Researcher: The target is a bacterial TetR family regulatory protein from Pseudomonadota.

Target sequence: MSTPPSDRPAARRAPRQERSQFTVDAIFEAVARILATQGESALTTNRIAELAGVSVGSLYQYFPSKDAILLAMLDRHCDQLMLGLDAMFAQALAEGWSAEQQARAYVRQYLQGFGGGPPEGRALARLSWKLDYRASMLVSVRGASERLALHLQRMARDNQLKDPSAAQLFVLTRAFMGAVRAASLEQSPLLDSGEFEEALVELCLAYLIPRPAAPGPHATPP

Starting minibinder: MNFFDDDFDPNDPRQVARVARPFRRFFISFIRRRARSAARQARRRPRRARLLLLYLFRLVKQYNKAYRYYRRTGNASGLLGFIRMFTSVFR

Co-folded model of the target and the binder:
């Protein structure tokens, strides 16, 4: 008996076989396909194993439960969102984007990551909000929020705007997340609408940059 | 900038190669241009230049990990995930 239950959260054990990443990818693809074609109620470890082409026992060696599979998919998805935010902020720094440009790009990245896109991605996001806010989702929210906060603080300094306070950054990032979360859990058609995207951009602009840079000597006072 | 045809099949290795090659050229050019921007900013805005280089380093590290795995094994799922998320920034 080589390795009895070792848990792991984070929530999975490292795969041990040479082709373990192929197997993990097949498992994730099976989940995505079930969600896209049959919905959440059809998602079982037996169906996942069958579609991934592995035995149920082999699936268990990679993930101790269906929830562990979903959390691992969420972790991968959040890592990809962080890479997308890194690419966006690298572009913003290299080209000197305005606050509006950065807010629009952040909102778009976030909605594509957690709200928009194909039905299986929306189902995964909704399932992730239901599972647990403790490990993966909280880390993801913190990572995205820290990246946004850093860049908005730098942008404010580079453009002579007021530095946002820690409280303002906390409230903005969590209010933003809360709106997207609510729309996702309610399965609101707003997630697919340009009007929702624009409202989120307006929120970012109104809160993080409460007003334009101080007027120069010839500008009209507010 | 979209590297995927409407009917792209990620299980077809030829279609994967037709995406992976032009993306690699685009990605290297993207990194080079932004590294030059960091060099131009380094004297006037050294903290901004340093932060830009840190983001570029993270991108290159993750891209190289996914690309080397694809080249060694033929498994493109990590590379395609990188390409999809990276290009969503520039739509």
């Amino acid at each position: 008996m080589s390795t009895p239950p070792s848990d792991r959260p984070a929530a999975r054990r490292a795969p041990r076989q040479e082709r373990s990443q192929f197997t993990v990818d097949a498992i994730f693809e099976a989940v995505a396909r079930i969600l896209a074609t049959q919905g959440e109620s059809a998602l079982t470890t037996n169906r996942i194993a069958e579609l991934a082409g592995v035995s149920v026992g082999s699936l268990y060696q990679y993930f101790p439960s269906k929830d562990a599979i979903l959390l691992a998919m969420l972790d991968r998805h959040c890592d990809q969102l962080m890479l997308g935010l890194d690419a966006m902020f690298a572009q913003a720094l290299a080209e000197g984007w305005s606050a509006e440009q950065q807010a629009r790009a952040y909102v778009r990245q976030y909605l594509q990551g957690f709200g928009g896109g194909p039905p299986e991605g929306r189902a995964l996001a909704r399932l992730s909000w239901k599972l647990d806010y403790r490990a993966s989702m909280l880390v993801s929210v913190r990572g995205a929020s820290e990246r946004l906060a850093l860049h908005l603080q730098r942008m404010a300094r580079d453009n002579q705007l007021k530095d946002p306070s820690a409280a303002q950054l906390f409230v903005l990032t969590r209010a933003f997340m809360g709106a997207v979360r609510a729309a996702s859990l309610e399965q609101s058609p707003l997630l697919d609408s340009g009007e929702f995207e624009e409202a989120l951009v307006e929120l970012c602009l109104a809160y993080l940059i409460p007003r334009p840079a101080a007027p120069g000597p010839h500008a009209t006072p507010p | 900038m979209n590297f995927f045809d409407d009917d792209f099949d990620p299980n077809d290795p030829r279609q994967v190669a037709r995406v992976a090659r032009p993306f690699r050229r685009f990605f290297i050019s993207f990194i080079r241009r932004r590294a030059r921007s960091a060099a131009r900013q380094a004297r006037r805005r050294p903290r901004r230049a340093r932060l830009l280089l840190l983001y570029l380093f993270r991108l290159v590290k993750q891209y190289n990990k996914a690309y080397r795995y694809y080249r060694r094994t033929g498994n493109a799922s990590g590379l395609l995930g990188f390409i999809r998320m990276f290009t969503s920034v520039f739509r």

Modeller: All structures and binding effects here are computed predictions, not measurements.

Researcher: The first round is L52Y, in the binder's second helix. What does Leu52 touch?

Modeller: That is unclear, since the starting design has no reliable placement on the target. The change scores below the start, which remains our template. The variant cannot be placed either, so contacts offer no explanation.

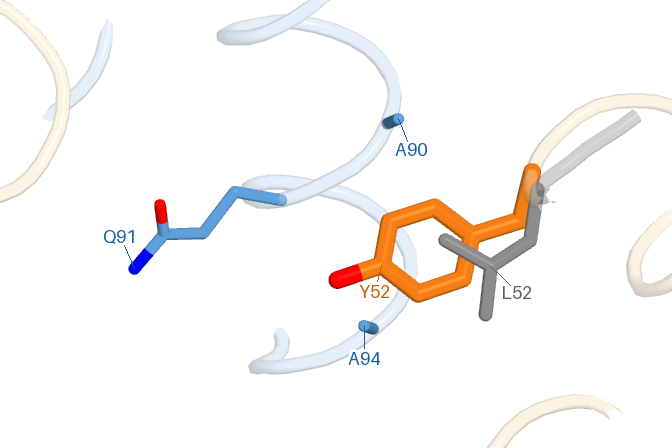
L52Y near target Ala90, Gln91 and Ala94, with the old side chain gray, the new one orange and target residues blue. Each close-up shows one of several predicted models, with close polar atoms joined by dashes; only those that persist from model to model count as bonds in the text.

Researcher: What about S77Y, in the third helix?

Modeller: Ser77 likewise has no assignable partners. The predicted effect is positive, and this becomes the template. Tyr77 rests against target Phe28 and Glu29, so its ring may provide a foothold.

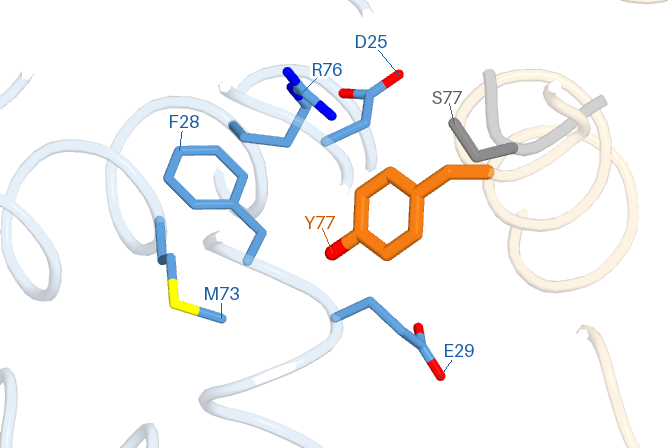
S77Y with target Asp25, Phe28 and Glu29.

Researcher: Next, Q62R comes with the reversal Y77S.

Modeller: Gln62, in the second helix, lies against target Leu83, while Tyr77 has the contacts just described. The pair is predicted to be advantageous and is carried forward. Arg62 forms a salt bridge with target Asp79 and hydrogen-bonds to its backbone, Ser77 grazes target Gln21, and binder Arg48 gains a hydrogen bond to the target's Leu93 backbone. Only Q62R now separates the template from the start, suggesting that arginine helps settle the binder here.

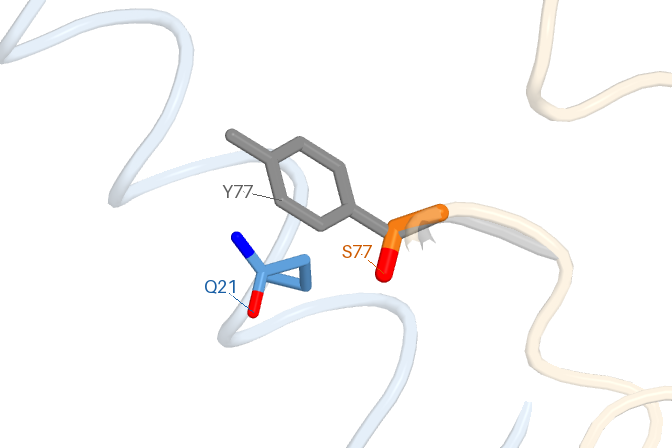
Y77S beside target Gln21, with the old binder overlaid on the new pose.

Researcher: How do R34M and F90H fare together?

Modeller: Arg34, in the first helix, touches target Ala94 and pairs with Glu95; Phe90, in the third, leans on target Gln91. The combination is predicted to be neutral, so the template stays. Met34 keeps Ala94 but loses the salt bridge. Binder His90, Tyr69 and Asn75 gain hydrogen bonds to the target's Gln91, Glu18 backbone and Asp25, respectively, so gains and losses may cancel.

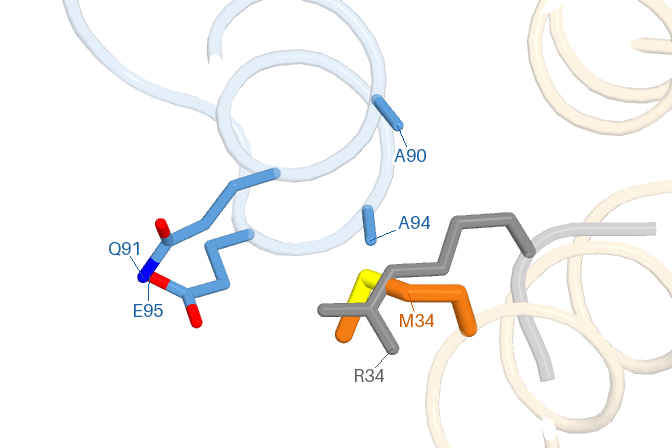
R34M with target Ala90, Gln91, Ala94 and Glu95.

Researcher: And Y55F with N75D?

Modeller: Tyr55, in the second helix, sits among target Asp86, Phe89, Ala90, Leu93 and Arg154. Asn75, in a loop, brushes target Glu18 and Gln21. This round is predicted to be severely damaging and is dropped. The variant has no dependable pose. Removing the hydroxyl or placing negative charge near Glu18 could each be responsible.

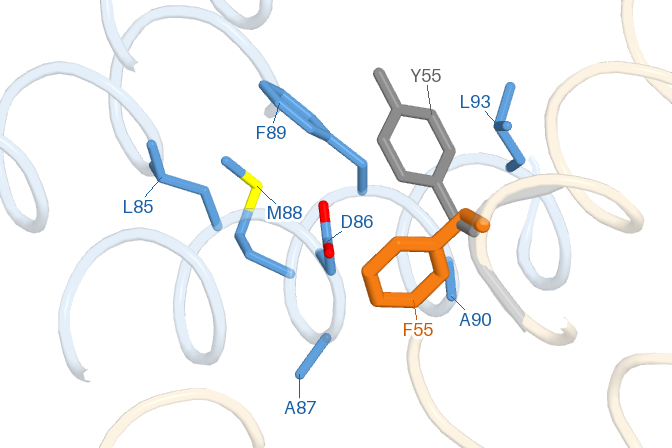
Y55F overlaid on the earlier pose, near target Asp86, Phe89, Ala90 and Leu93.

Researcher: What happens with R72V and M85L?

Modeller: Arg72, in the second helix, has no consistent partner here, while Met85, in the third, contacts target Gln80, Leu83 and Gly84. The pair scores below the template and is set aside. Val72 makes no steady contact, and Leu85 loses Gly84. Branched leucine may fit less well than flexible methionine, though this round cannot separate the changes.

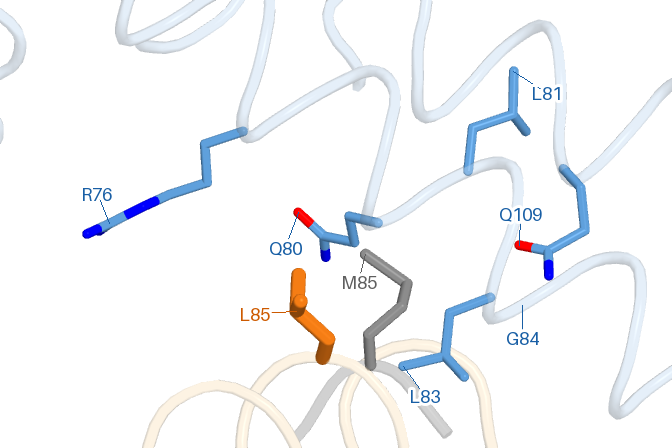
M85L with target Gln80, Leu83 and Gly84.

Researcher: Back at binder position 77, what does S77N do?

Modeller: Ser77 only skims target Gln21. Asparagine is predicted to be tolerated, without displacing the template. It hydrogen-bonds to target Asp25, but binder Met85 loses target Gly84, perhaps offsetting the gain.

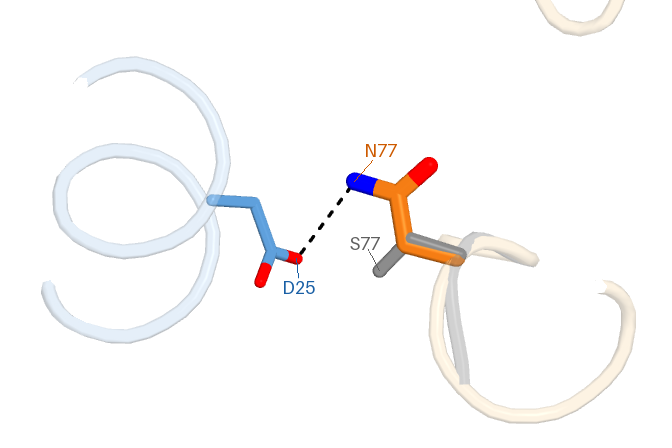
S77N beside target Asp25, with the old binder overlaid on the new pose.

Researcher: And R48Y, in the second helix?

Modeller: Arg48 lies against target Leu93 and Asp158, hydrogen-bonding to the former's backbone and forming a salt bridge with the latter. The predicted effect is strongly negative, so arginine stays. No trustworthy pose remains, plausibly because uncharged tyrosine cannot reproduce that link between a backbone carbonyl and a carboxylate.

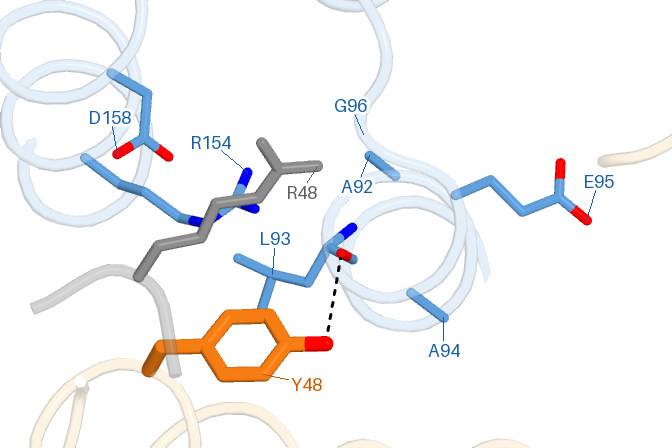
R48Y with target Leu93, Arg154 and Asp158.

Researcher: R91I changes the binder's C-terminal residue. What is predicted?

Modeller: Arg91 makes only glancing contact with target Arg108. The change is predicted to diminish binding sharply and is discarded. The binder can no longer be placed reliably, which so faint a contact does not explain.

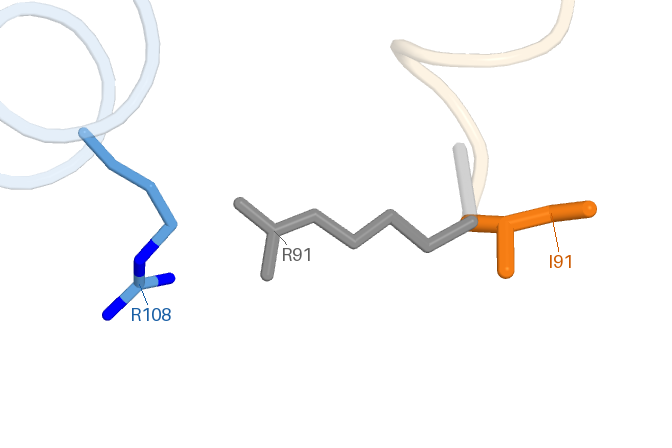
R91I overlaid on the earlier pose, beside target Arg108.

Researcher: What about R34I?

Modeller: Arg34 still meets target Ala94 and Glu95. Isoleucine is predicted to boost binding and joins the template. The pose shifts: Ile34 settles against target Ala90, and binder Arg33 takes over the Glu95 salt bridge. Binder Ser37, Gln41 and Arg48 lose hydrogen bonds to the target backbone at Ala94 and Leu93. A compact hydrophobic side chain probably suits this alanine-rich patch, with a neighbour supplying the charge.

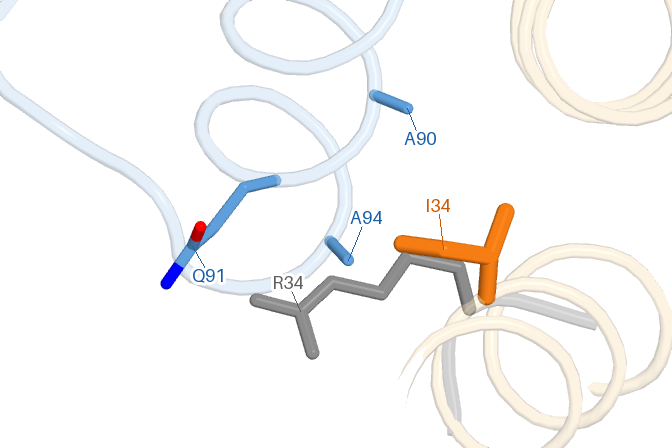
R34I near target Ala90, Gln91 and Ala94, with the old binder overlaid on the new pose.

Researcher: Next comes L52I with G78Q.

Modeller: Leu52 now touches target Ala90 and Leu93, while Gly78, in the third helix, has no regular partner. The pair is predicted to be beneficial, and both changes are kept. Ile52 contacts target Leu93 and Ala94, and Gln78 hydrogen-bonds to target Gln21. Binder Phe30 reaches target Gln91, Ile34 adds Ala94, and Ser37 regains its backbone bond. Closer helix packing, the new polar contact or both may contribute.

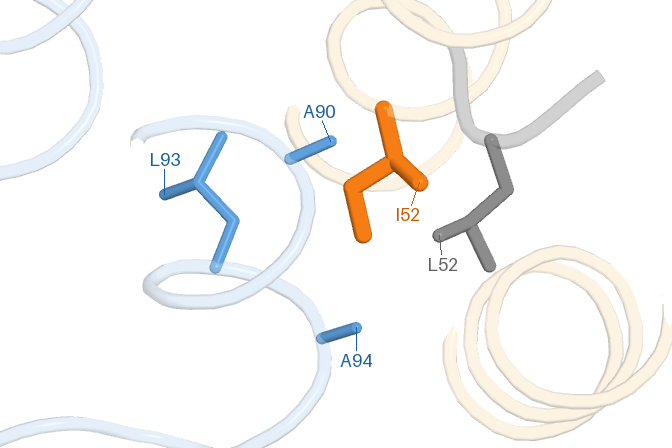
L52I with target Ala90, Leu93 and Ala94.

Researcher: What does M85L do alone?

Modeller: In this template, Met85 rests on target Gln80. The variant scores far below it, so methionine stays. Leu85 keeps Gln80 and binder Tyr55 gains target Leu93, but binder Arg48 and Leu51 lose target Arg154 and Leu150, respectively. Side-chain shape here seems to affect how distant parts of the binder sit.

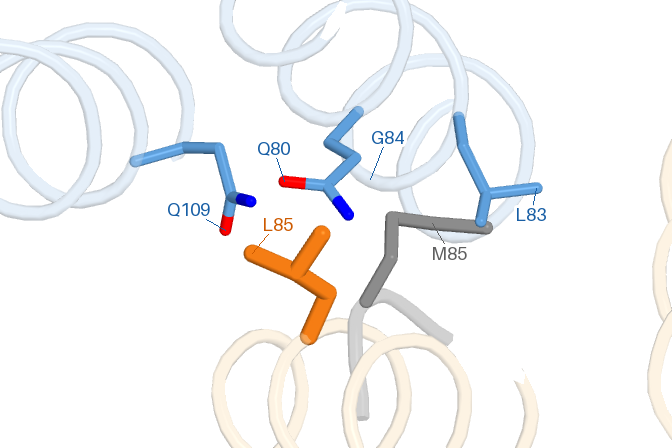
M85L among target Gln80, Leu83, Gly84 and Gln109.

Researcher: And R62Y?

Modeller: Arg62 pairs with target Asp79 and touches Leu83. The variant scores about level with the template, which is retained. Tyr62 keeps only Leu83. Binder Tyr55 gains target Leu93 and a hydrogen bond to His151, while binder Leu51 loses target Leu150. The salt bridge appears replaceable, perhaps because other contacts compensate.

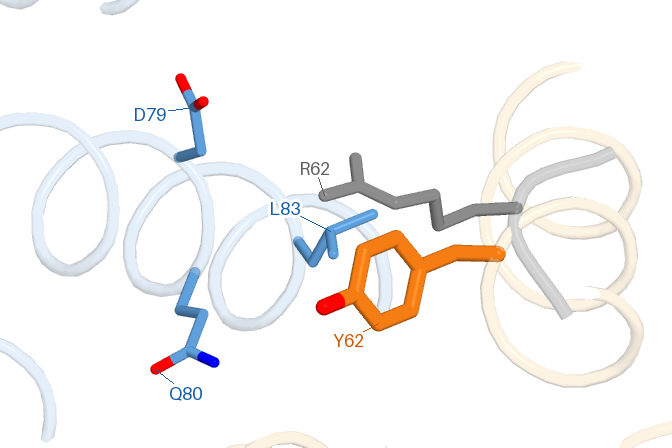
R62Y with target Asp79, Gln80 and Leu83.

Researcher: How about G81T with F90H?

Modeller: Gly81, in the third helix, scarcely reaches target Gln80, and Phe90 lies against target Gln91. The pair is predicted to be highly deleterious and is left behind. Thr81 presses on Gln80, and His90 hydrogen-bonds to Gln91. Binder Ser77 and Ser88 gain contacts, but Arg48, Leu51 and Leu59 lose target Arg154, Leu150 and Asp86. Since F90H appeared in a neutral pair earlier, added bulk at 81 is a plausible but unproven cause.

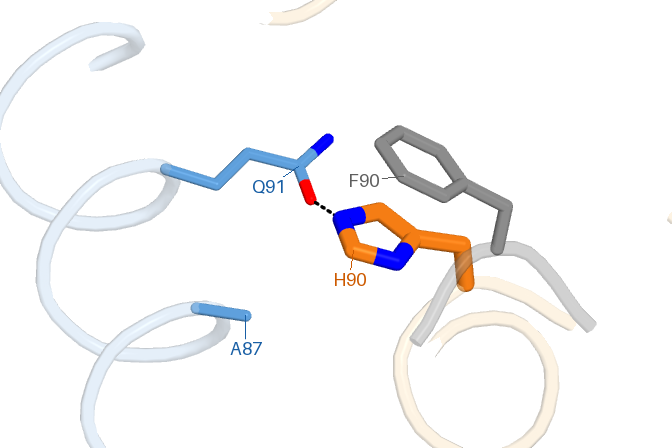
F90H with target Ala87 and Gln91.

Researcher: What follows from I34F and R62L?

Modeller: Ile34 covers target Ala90 and Ala94, while Arg62 engages target Asp79 and Leu83. The predicted effect is large and negative, leaving the template unchanged. No credible pose emerges. Phenylalanine may crowd the alanines, or leucine may lack the reach of arginine and tyrosine.

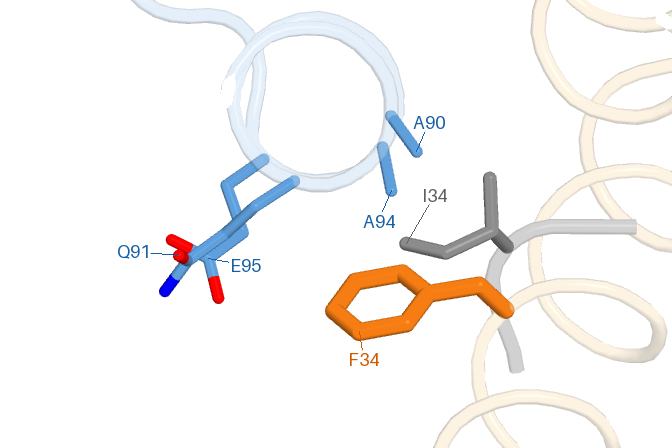
I34F with target Ala90, Gln91, Ala94 and Glu95.

Researcher: And Y55Q with F90N?

Modeller: Tyr55 spans target Asp86, Phe89 and Ala90, and Phe90 meets target Gln91. This pair is predicted to diminish binding greatly, so both rings stay. Gln55 loses Asp86, and Asn90 trades packing for a hydrogen bond. Binder Val89 gains target Gln109, but binder Leu51 loses target Leu93, Leu150 and Arg154. Smaller amides probably cannot replace aromatic packing at one or both positions.

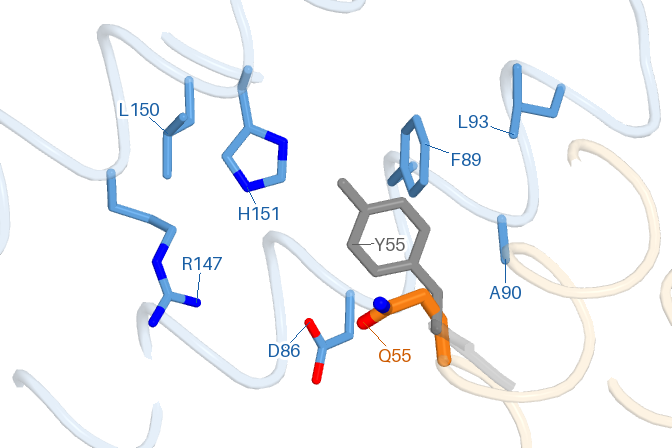
Y55Q with target Asp86, Phe89, Ala90 and Leu93.

Researcher: What about S37I with N75R?

Modeller: Ser37, in the first helix, hydrogen-bonds to the target's Ala94 backbone. Asn75 now touches target Phe22 and hydrogen-bonds to Asp25. The pair is predicted to be damaging and is not adopted. Ile37 touches Ala94 without the bond, while Arg75 leaves Asp25, contacts target Phe22 and Ala26, and pairs with Glu29. The new contacts apparently do not repay the lost hydrogen bonds.

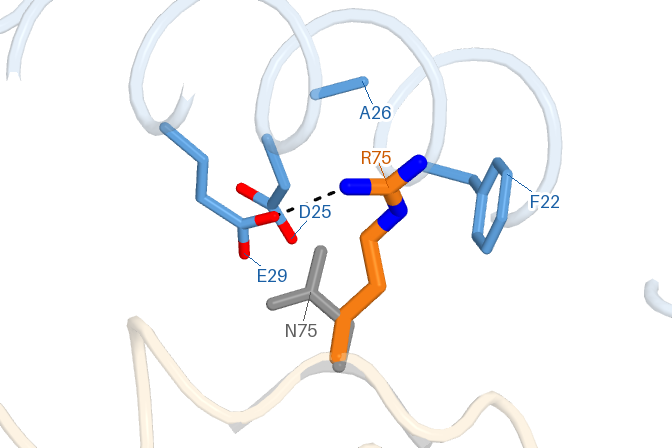
N75R near target Phe22, Asp25, Ala26 and Glu29, with the old binder overlaid on the new pose.

Researcher: Which design ranks highest overall?

Modeller: The template carrying R34I, L52I, Q62R and G78Q, which scores far above the start and has a confidently predicted interface.

Its sequence: MNFFDDDFDPNDPRQVARVARPFRRFFISFIRRIARSAARQARRRPRRARLILLYLFRLVKRYNKAYRYYRRTGNASQLLGFIRMFTSVFR

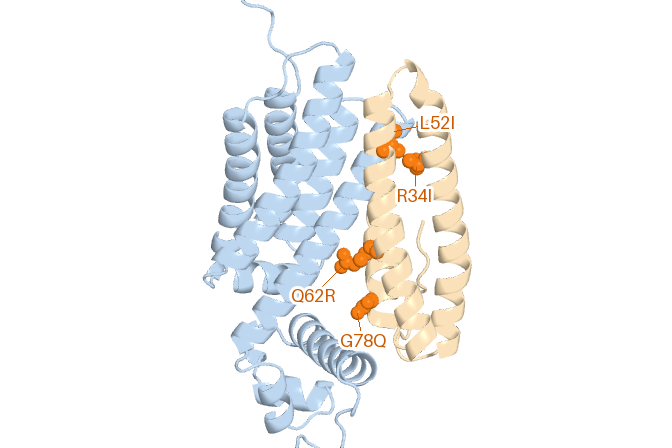
The whole final complex, with the target pale blue, the binder pale orange and side chains that differ from the start as orange spheres.

Researcher: What does this target want from a binder?

Modeller: The predictions favor a hydrophobic centre, with binder Ile34, Leu51, Ile52 and Tyr55 covering target Phe89, Ala90, Leu93, Ala94 and Leu150. Alongside it, they favor flexible Met85 against target Gln80 and retain a ring at binder position 90 against target Gln91.

Around that centre, binder arginines 33, 48, 58, 62 and 72 pair with target Glu95, Asp158, Asp86, Asp79 and Glu18, respectively. Tyrosine is tolerated at 62 but not at 48. Uncharged polar side chains supply hydrogen bonds: binder Ser37 and Gln41 to the target backbone, Asn75 and Ser77 to target Asp25, and Gln78 to target Gln21.

The predictions also disfavor leucine at binder position 85, isoleucine at 91 and, in the starting design, tyrosine at 52. Less certainly, because the changes came in pairs, they argue against a large ring at 34, extra bulk at 37 or 81, charge at 75, and amides replacing the aromatics at 55 and 90.